# Minibinder mutations at the surface of an actinomycete PASTA domain protein

The target is a PASTA domain-containing protein from Actinomycetes, and the binder is a helical protein of 89 residues.

Target sequence: MVGTAVTRARGASALPTLMALLVLLGAAGGTGCASSDGFVSAPGAPDASGPAAPTRTVATGTLPNLIGKGLQYAQDTAQTAGFTNLTSHDALGRGREQILDRQWQVCDQSPAAGPHPVTVRVDFGVVHLDETCPRAGEADTTLPRIGPTMPDLAGRSLKVVRAAFGDNASVTVHDATGADRIAIVESNWKICSTVPAAGRPYSRGTPVTLNIAKFEESCP

Starting binder sequence: EDIEELKDRAKDLLRRMLEQSRERPPTDRQIDDAMDDIVDEINDRYAEGELEALDNLERVYGVDPDLAREFRRVLRRLFRELERERARQ

In silico complex, binder last:
Amino acid sequence: MVGTAVTRARGASALPTLMALLVLLGAAGGTGCASSDGFVSAPGAPDASGPAAPTRTVATGTLPNLIGKGLQYAQDTAQTAGFTNLTSHDALGRGREQILDRQWQVCDQSPAAGPHPVTVRVDFGVVHLDETCPRAGEADTTLPRIGPTMPDLAGRSLKVVRAAFGDNASVTVHDATGADRIAIVESNWKICSTVPAAGRPYSRGTPVTLNIAKFEESCP
Amino acid sequence: EDIEELKDRAKDLLRRMLEQSRERPPTDRQIDDAMDDIVDEINDRYAEGELEALDNLERVYGVDPDLAREFRRVLRRLFRELERERARQ
């Protein structure tokens, strides 16, 4: 995930406080006698007077509800409210980059609107202006995990799946429709099936075939 | 160069790149389909010179970096001209 993070806010760079020096002489003055001496519980209230830590407060901003807004407006508005750590992602899980913010709209945001430290990571899930926002949970936006069994990759973007296998994997793609097309814009293509099939053993170096079709097409 | 000349140059460059990476050369239909997909996806969505969808050409297809750079340069010019044409309508 490589987005251009717009970092406009000034982090209040508190001084780094590294105090690794703790000297506590544990003179064992408490041996024996706990019962018969009649010492009561510790004197005084619970002690909030431990060593004063340097106060490092982070300013709080109010994050607006930006769902339904254009991404450019949402990022500008969040920046005006003081939020510095802004990211976005493809809400359909296709791995498309948000290069021109004016072409995207906000489907969801994290965290929800309300008061937050201005250093919190604000993430917008977005689709193109002519697309429909997915229902909550309808699209998987996570990177698939490739483990000792082949995951179920059906419906996932070719771009995202190739990233999950990484550059050192043996991956071949095949147009599942039989039209023998070449996939160049890989975020427009989805996985129909895999060889090895989902659930079968997989180890690094296993040759993988991805049978693909465009998202608007039915998998044969 | 006009839009049609830029499209023709882009097709030629795409053909040359895919010939480097494939045992069988691409057919004219494969080139036309791929170019249509590129133009349809990118034409409405990319600003000057940012062609995210194509950043992996060298990595995915193992093509000559100089050729991939020239292809992206031609595509940037093509999409600028398409934007100018749309703005005049």

The site includes the target's loop residues Arg96 to Leu100 and Ala179 to Val185, with nearby helix and strand residues such as Lys159, His128 and Trp189. All structures and binding effects described here are computed, and none is measured. Each design mutates the working design, the best binder so far, and is compared with it.

## The central stretch of helix 2 and its neighbors

Once Arg45Tyr and Glu52Tyr are in the sequence, predicted affinity is about unchanged. In helix 2, Tyr45 still rests against target His128 but lacks the arginine's hydrogen bond. In helix 3, Tyr52 keeps contact with target Ile99, giving up both a salt bridge to Lys159 and an unfavorable approach to Glu97. These effects may offset one another, and the starting binder remains the working design.

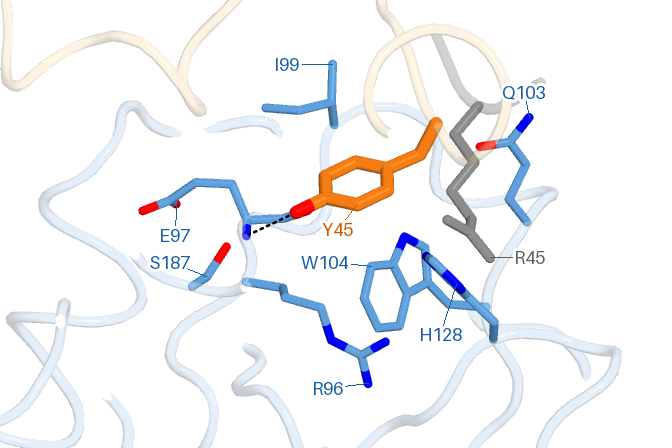
Arg45Tyr near target His128, Gln103 and Trp104, with the old binder laid onto the new pose, the old side chain gray, the new one orange and target residues blue. Only one of the repeated predictions is pictured each time, with dashes for its possible hydrogen bonds; a bond that most other predictions lack is treated as absent in the text.

As a result of Asp37His and Asp44Asn, both in helix 2, computed affinity is neither clearly gained nor lost. His37 lies against target Trp189 and Lys214, replacing a hydrogen bond to Asn188 and a salt bridge to Lys214. Position 44 loses its backbone hydrogen bond to target Gln103, while binder Glu48 gains bonds to target Ile99, Leu100 and Trp104, perhaps compensating. Neither mutation is kept.

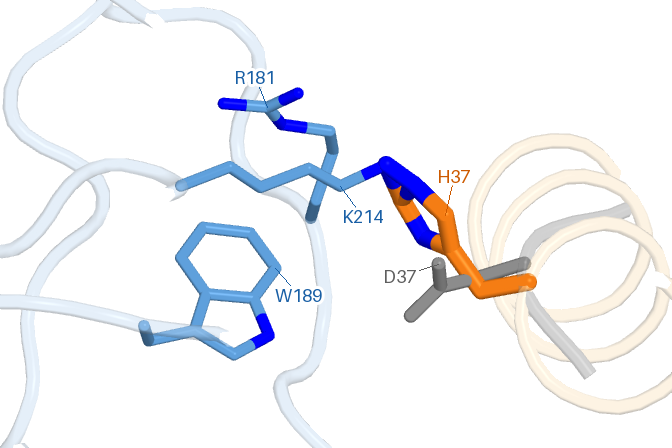
Asp37His with target Arg181, Trp189 and Lys214, the old binder laid onto the new pose.

The Asp37Glu variant is expected to bind more strongly than the working design. The binder shifts, and Glu37 trades the aspartate's contacts with target Asn188 and Lys214 for hydrogen bonds to Trp189 and the backbone of Ile184 and Val185. The extra methylene probably lets the carboxylate reach this cluster of donors. Binder Glu48 also gains a bond to the backbone of target Ile99. This variant becomes the working design.

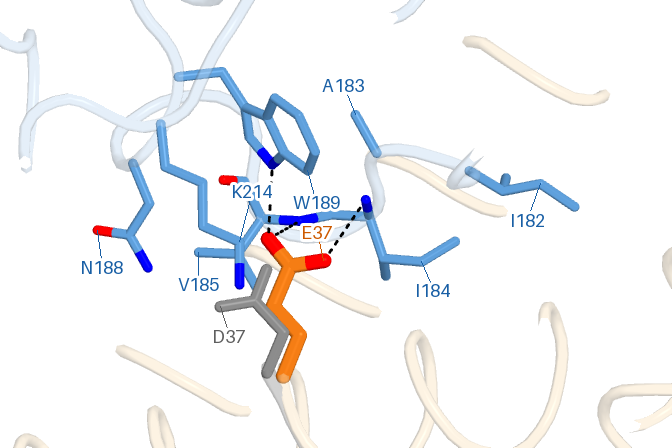
Asp37Glu beside target Ile184, Val185, Asn188, Trp189 and Lys214.

## Polar contacts of helices 2 and 3

For the design carrying Gln30Arg and Glu41Asp, the predicted verdict is a greatly impaired binder. In helix 2, Arg30 keeps a hydrogen bond to the backbone of target Asp180 but loses the one to its side chain. The shorter Asp41 only grazes target Val185 and Asn188, where glutamate supplied packing and a hydrogen bond. The binder moves, and this design alone cannot apportion the loss between the two discarded mutations.

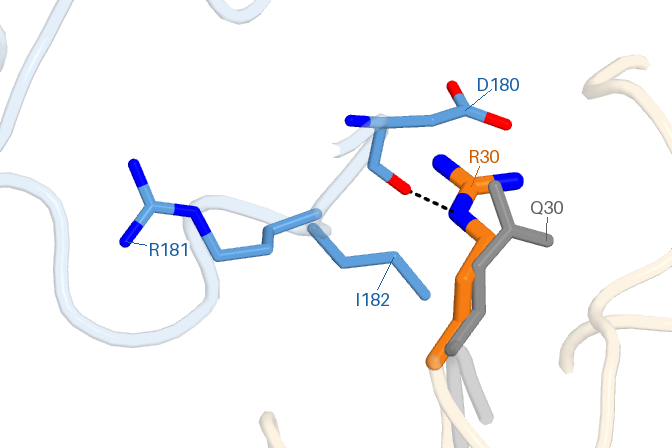
Gln30Arg with target Asp180, Arg181 and Ile182.

With Glu48Gln and Arg76Lys in place, modelled affinity is lower, and both are dropped. Glu48, in helix 3, bonds to target Trp104 and the backbone of Ile99 and Leu100, whereas Gln48 makes no lasting contact. A carboxylate may suit these donors better than a neutral amide. Position 76, in helix 4, stays clear of the target with either residue, so position 48 is the likelier cause, although it is not tested alone.

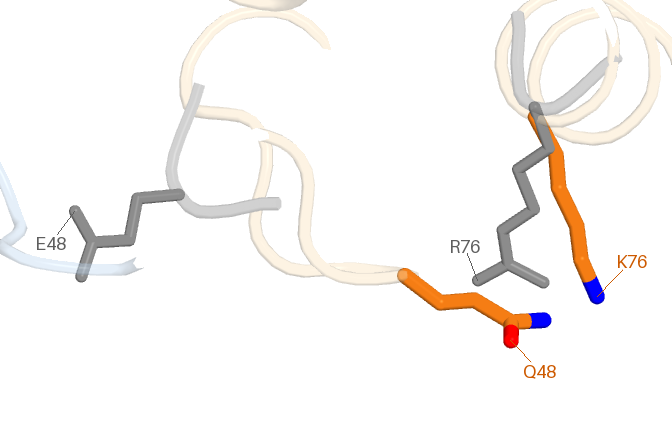
Glu48Gln and Arg76Lys, with the old binder laid onto the new pose and no target residue near enough to draw.

Glu41Ser and Tyr61Gly together bring a predicted loss of affinity and are set aside. Ser41 scarcely reaches target Val185 and Asn188. In helix 3, Gly61 forfeits the tyrosine's packing against target Ile182 and its hydrogen bond to the Ala183 backbone. Either truncation could contribute, and glycine may also destabilize the helix.

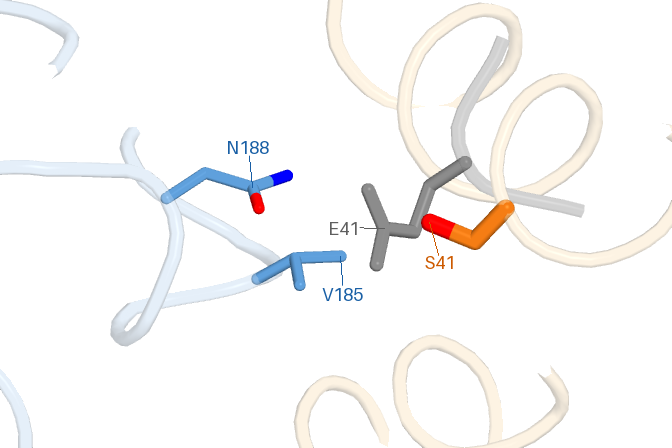
Glu41Ser with target Val185 and Asn188.

The Glu52Phe variant is predicted to bind more weakly than the working design, which stays in place. Glu52 here pairs with target Lys159 and bonds to both the backbone and side chain of Ser187. Phenylalanine can do neither and finds no stable contact, while binder Glu37 loses its bonds to the target backbone. Tyrosine may have been tolerated earlier because the starting pose lacked the Ser187 bonds, although that design also changed position 45.

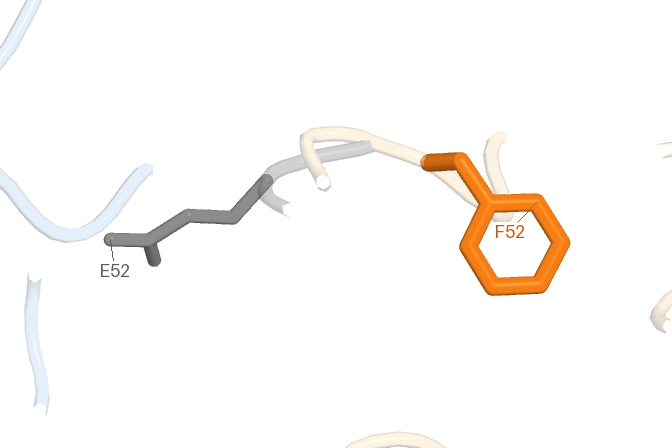
Glu52Phe, with the old binder laid onto the new pose and no target residue near enough to draw.

The Glu50Met design is computed to be a roughly equivalent binder. Neither side chain at this helix 3 position holds a persistent contact with the target, which plausibly explains the tolerance. The pose shifts, with gains and losses elsewhere, and the mutation is not retained.

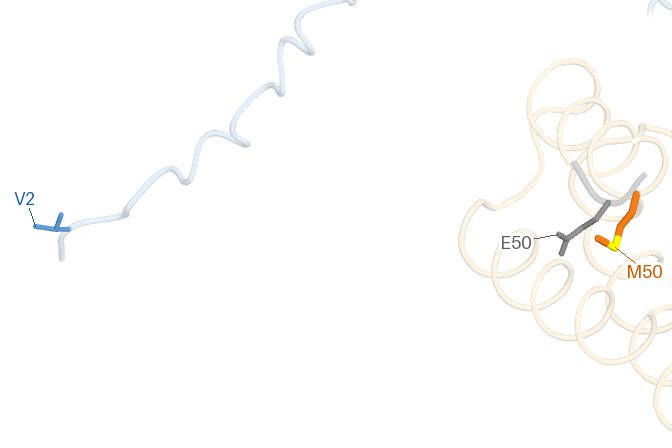
Glu50Met with target Val2.

## The surface around target Arg181 and Ile182

Once Leu18Ile is introduced in helix 1, predicted affinity is lower. Ile18 sits more closely against target Ile182 than leucine does, but the binder moves and its Arg45 loses contact with target Arg96 and His128. The local contact does not explain the decline, which may stem from that displacement. Leu18 stays.

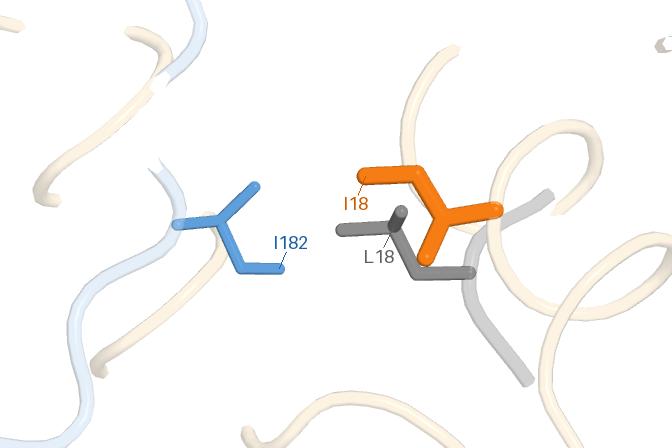
Leu18Ile with target Ile182.

As a result of Gln30Arg alone, much of the modelled affinity is lost. No reliable bound arrangement emerges, so the new contacts cannot be described. Gln30, which is retained, bonds to the backbone and side chain of target Asp180 and lies against Ile182. Its compact amide apparently fits better than a long cation, despite the acidic partner, and this mutation could account for the earlier loss alongside Glu41Asp.

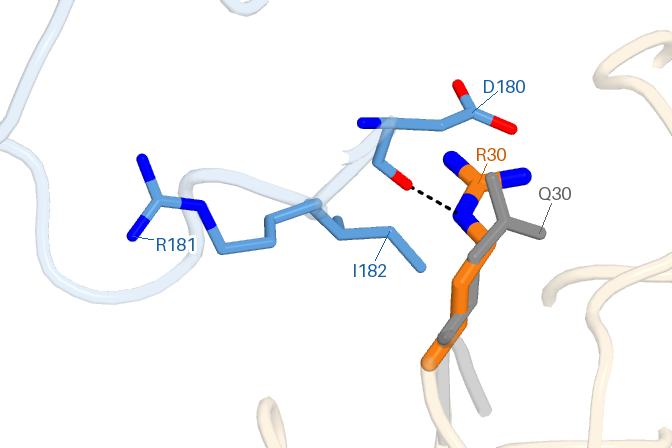
Gln30Arg as a single mutation, with target Asp180, Arg181 and Ile182.

The variant with Ala34Trp and Asp44His is expected to bind far more weakly and is not adopted. The model cannot place it on the target with confidence. Before mutation, Ala34 only brushes target Ile182 and Ile184, and Asp44 only brushes Gln103 and His128. A bulky indole may crowd the two isoleucines, but a contribution from His44 cannot be excluded.

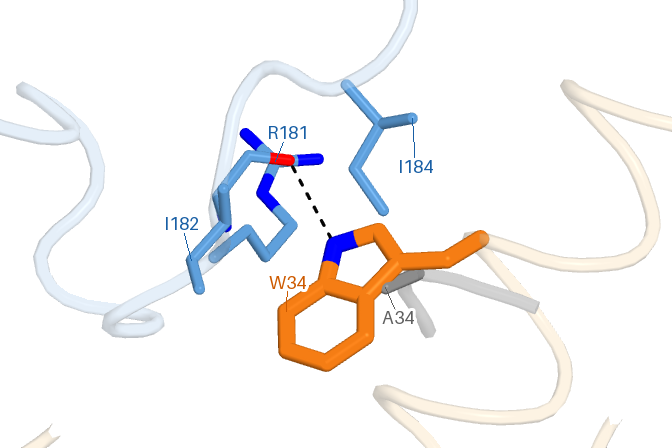
Ala34Trp with target Arg181, Ile182 and Ile184.

For Asp33Gln with Asp44Lys, both in helix 2, the predicted verdict is an improved binder. Gln33 packs against target Arg181, which aspartate hardly reached, and Lys44 lies in marginal contact with target His128 and Asp130. As the pose adjusts, binder Leu57 meets target Ile184. Added packing and a more favorable charge near Asp130 may both help, though neither mutation is isolated. Both enter the working design.

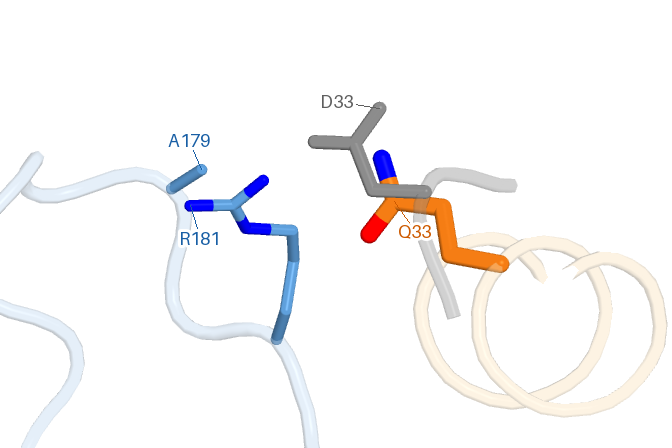
Asp33Gln with target Ala179 and Arg181.

## Contacts at target His128 and Trp189

With Arg45Gly and Ala53Gly in the sequence, computed affinity is lower. Gly45 gives up the contact with target His128, while position 53, in helix 3, remains at the fringe of target Ile184 and Val185. Binder Glu37 and Glu48 both lose bonds to the target backbone. Lost packing and more flexible helices are plausible causes, and neither glycine is kept.

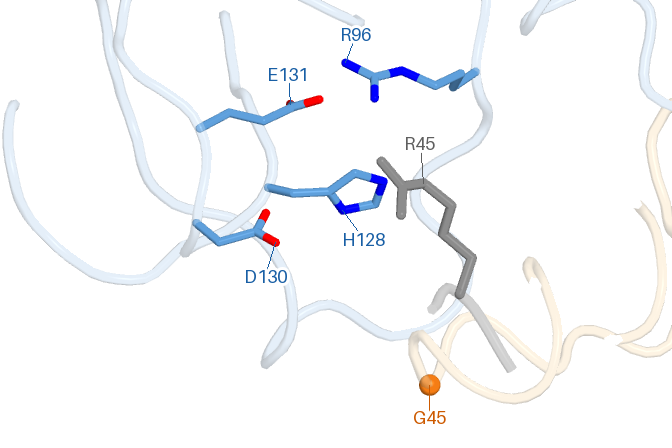
Arg45Gly with target Arg96, His128, Asp130 and Glu131.

Arg45Phe produces a large predicted loss of affinity, so Arg45 remains. The ring still meets target His128, but the binder shifts, breaking the bond from its Glu48 to target Leu100 and the packing of its Tyr61 on target Ile182. These changes do not fully explain so large a loss. Since tyrosine was tolerated in an earlier double mutant, aromatic rings are not excluded outright, and polarity or the surrounding sequence may matter.

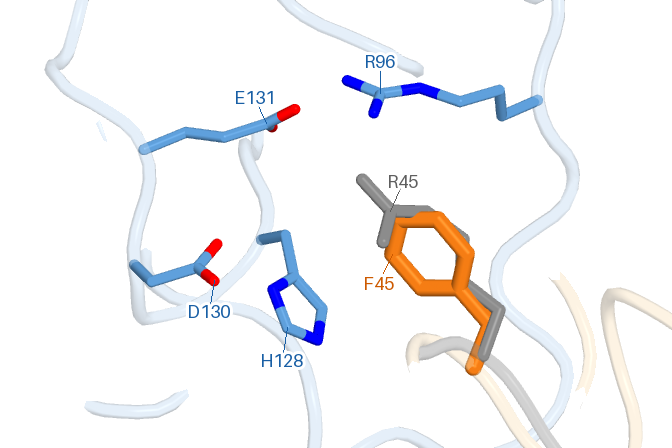
Arg45Phe with target Arg96, His128, Asp130 and Glu131.

The Glu37Trp variant is expected to show far weaker binding than the working design and is not carried forward. It yields no dependable pose. Tryptophan removes the carboxylate that bonds to target Ile184, Val185 and Trp189, and it is probably too large for a position that earlier accommodated aspartate and histidine.

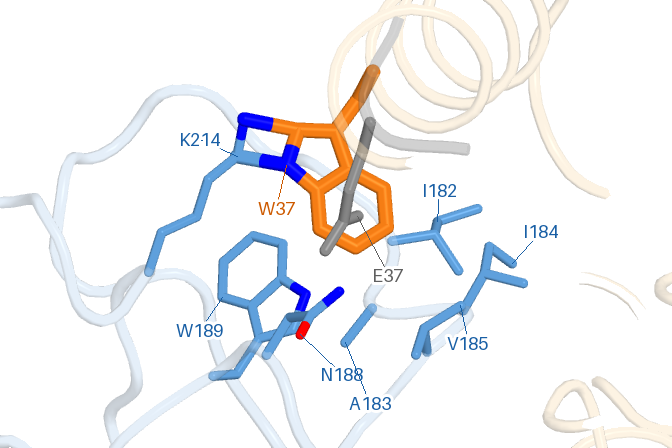
Glu37Trp with target Ile184, Val185, Asn188, Trp189 and Lys214.

## The complete interface

The best design combines Asp33Gln, Asp37Glu and Asp44Lys. It is predicted to bind far better than the starting binder, with a confidently modelled interface.

Final binder sequence: EDIEELKDRAKDLLRRMLEQSRERPPTDRQIDQAMDEIVDEINKRYAEGELEALDNLERVYGVDPDLAREFRRVLRRLFRELERERARQ

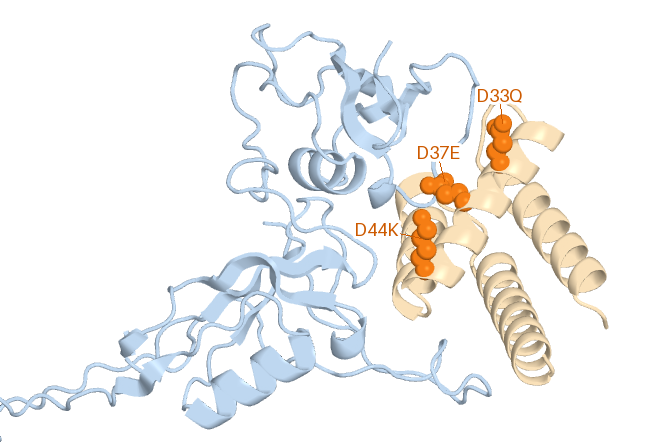
The final complex, with the target pale blue, the binder pale orange and the side chains that differ from the start shown as orange spheres.

## What the target asks of a binder

The predictions favor glutamates that reach the target's hydrogen bond donors. Binder Glu37 engages target Trp189 and the Ile184 and Val185 backbone, and Glu52 engages Lys159 and Ser187. On evidence from paired mutations, binder Glu48 is also preferred at target Ile99, Leu100 and Trp104, as is Glu41 at Asn188.

They also favor binder Gln30 at target Asp180, Arg45 at His128, and Gln33 together with Lys44 near Arg181 and Asp130, respectively. Binder Ile38, Leu57 and Tyr61 supply hydrophobic packing against target Ile182 and Ile184, while binder position 50 tolerates methionine.

In the binder, the models disfavor arginine at 30, tryptophan at 37, phenylalanine at 45 or 52, and isoleucine at 18. Paired mutations further caution against bulk at 34, shorter side chains at 41, and glycine in the contacting helices.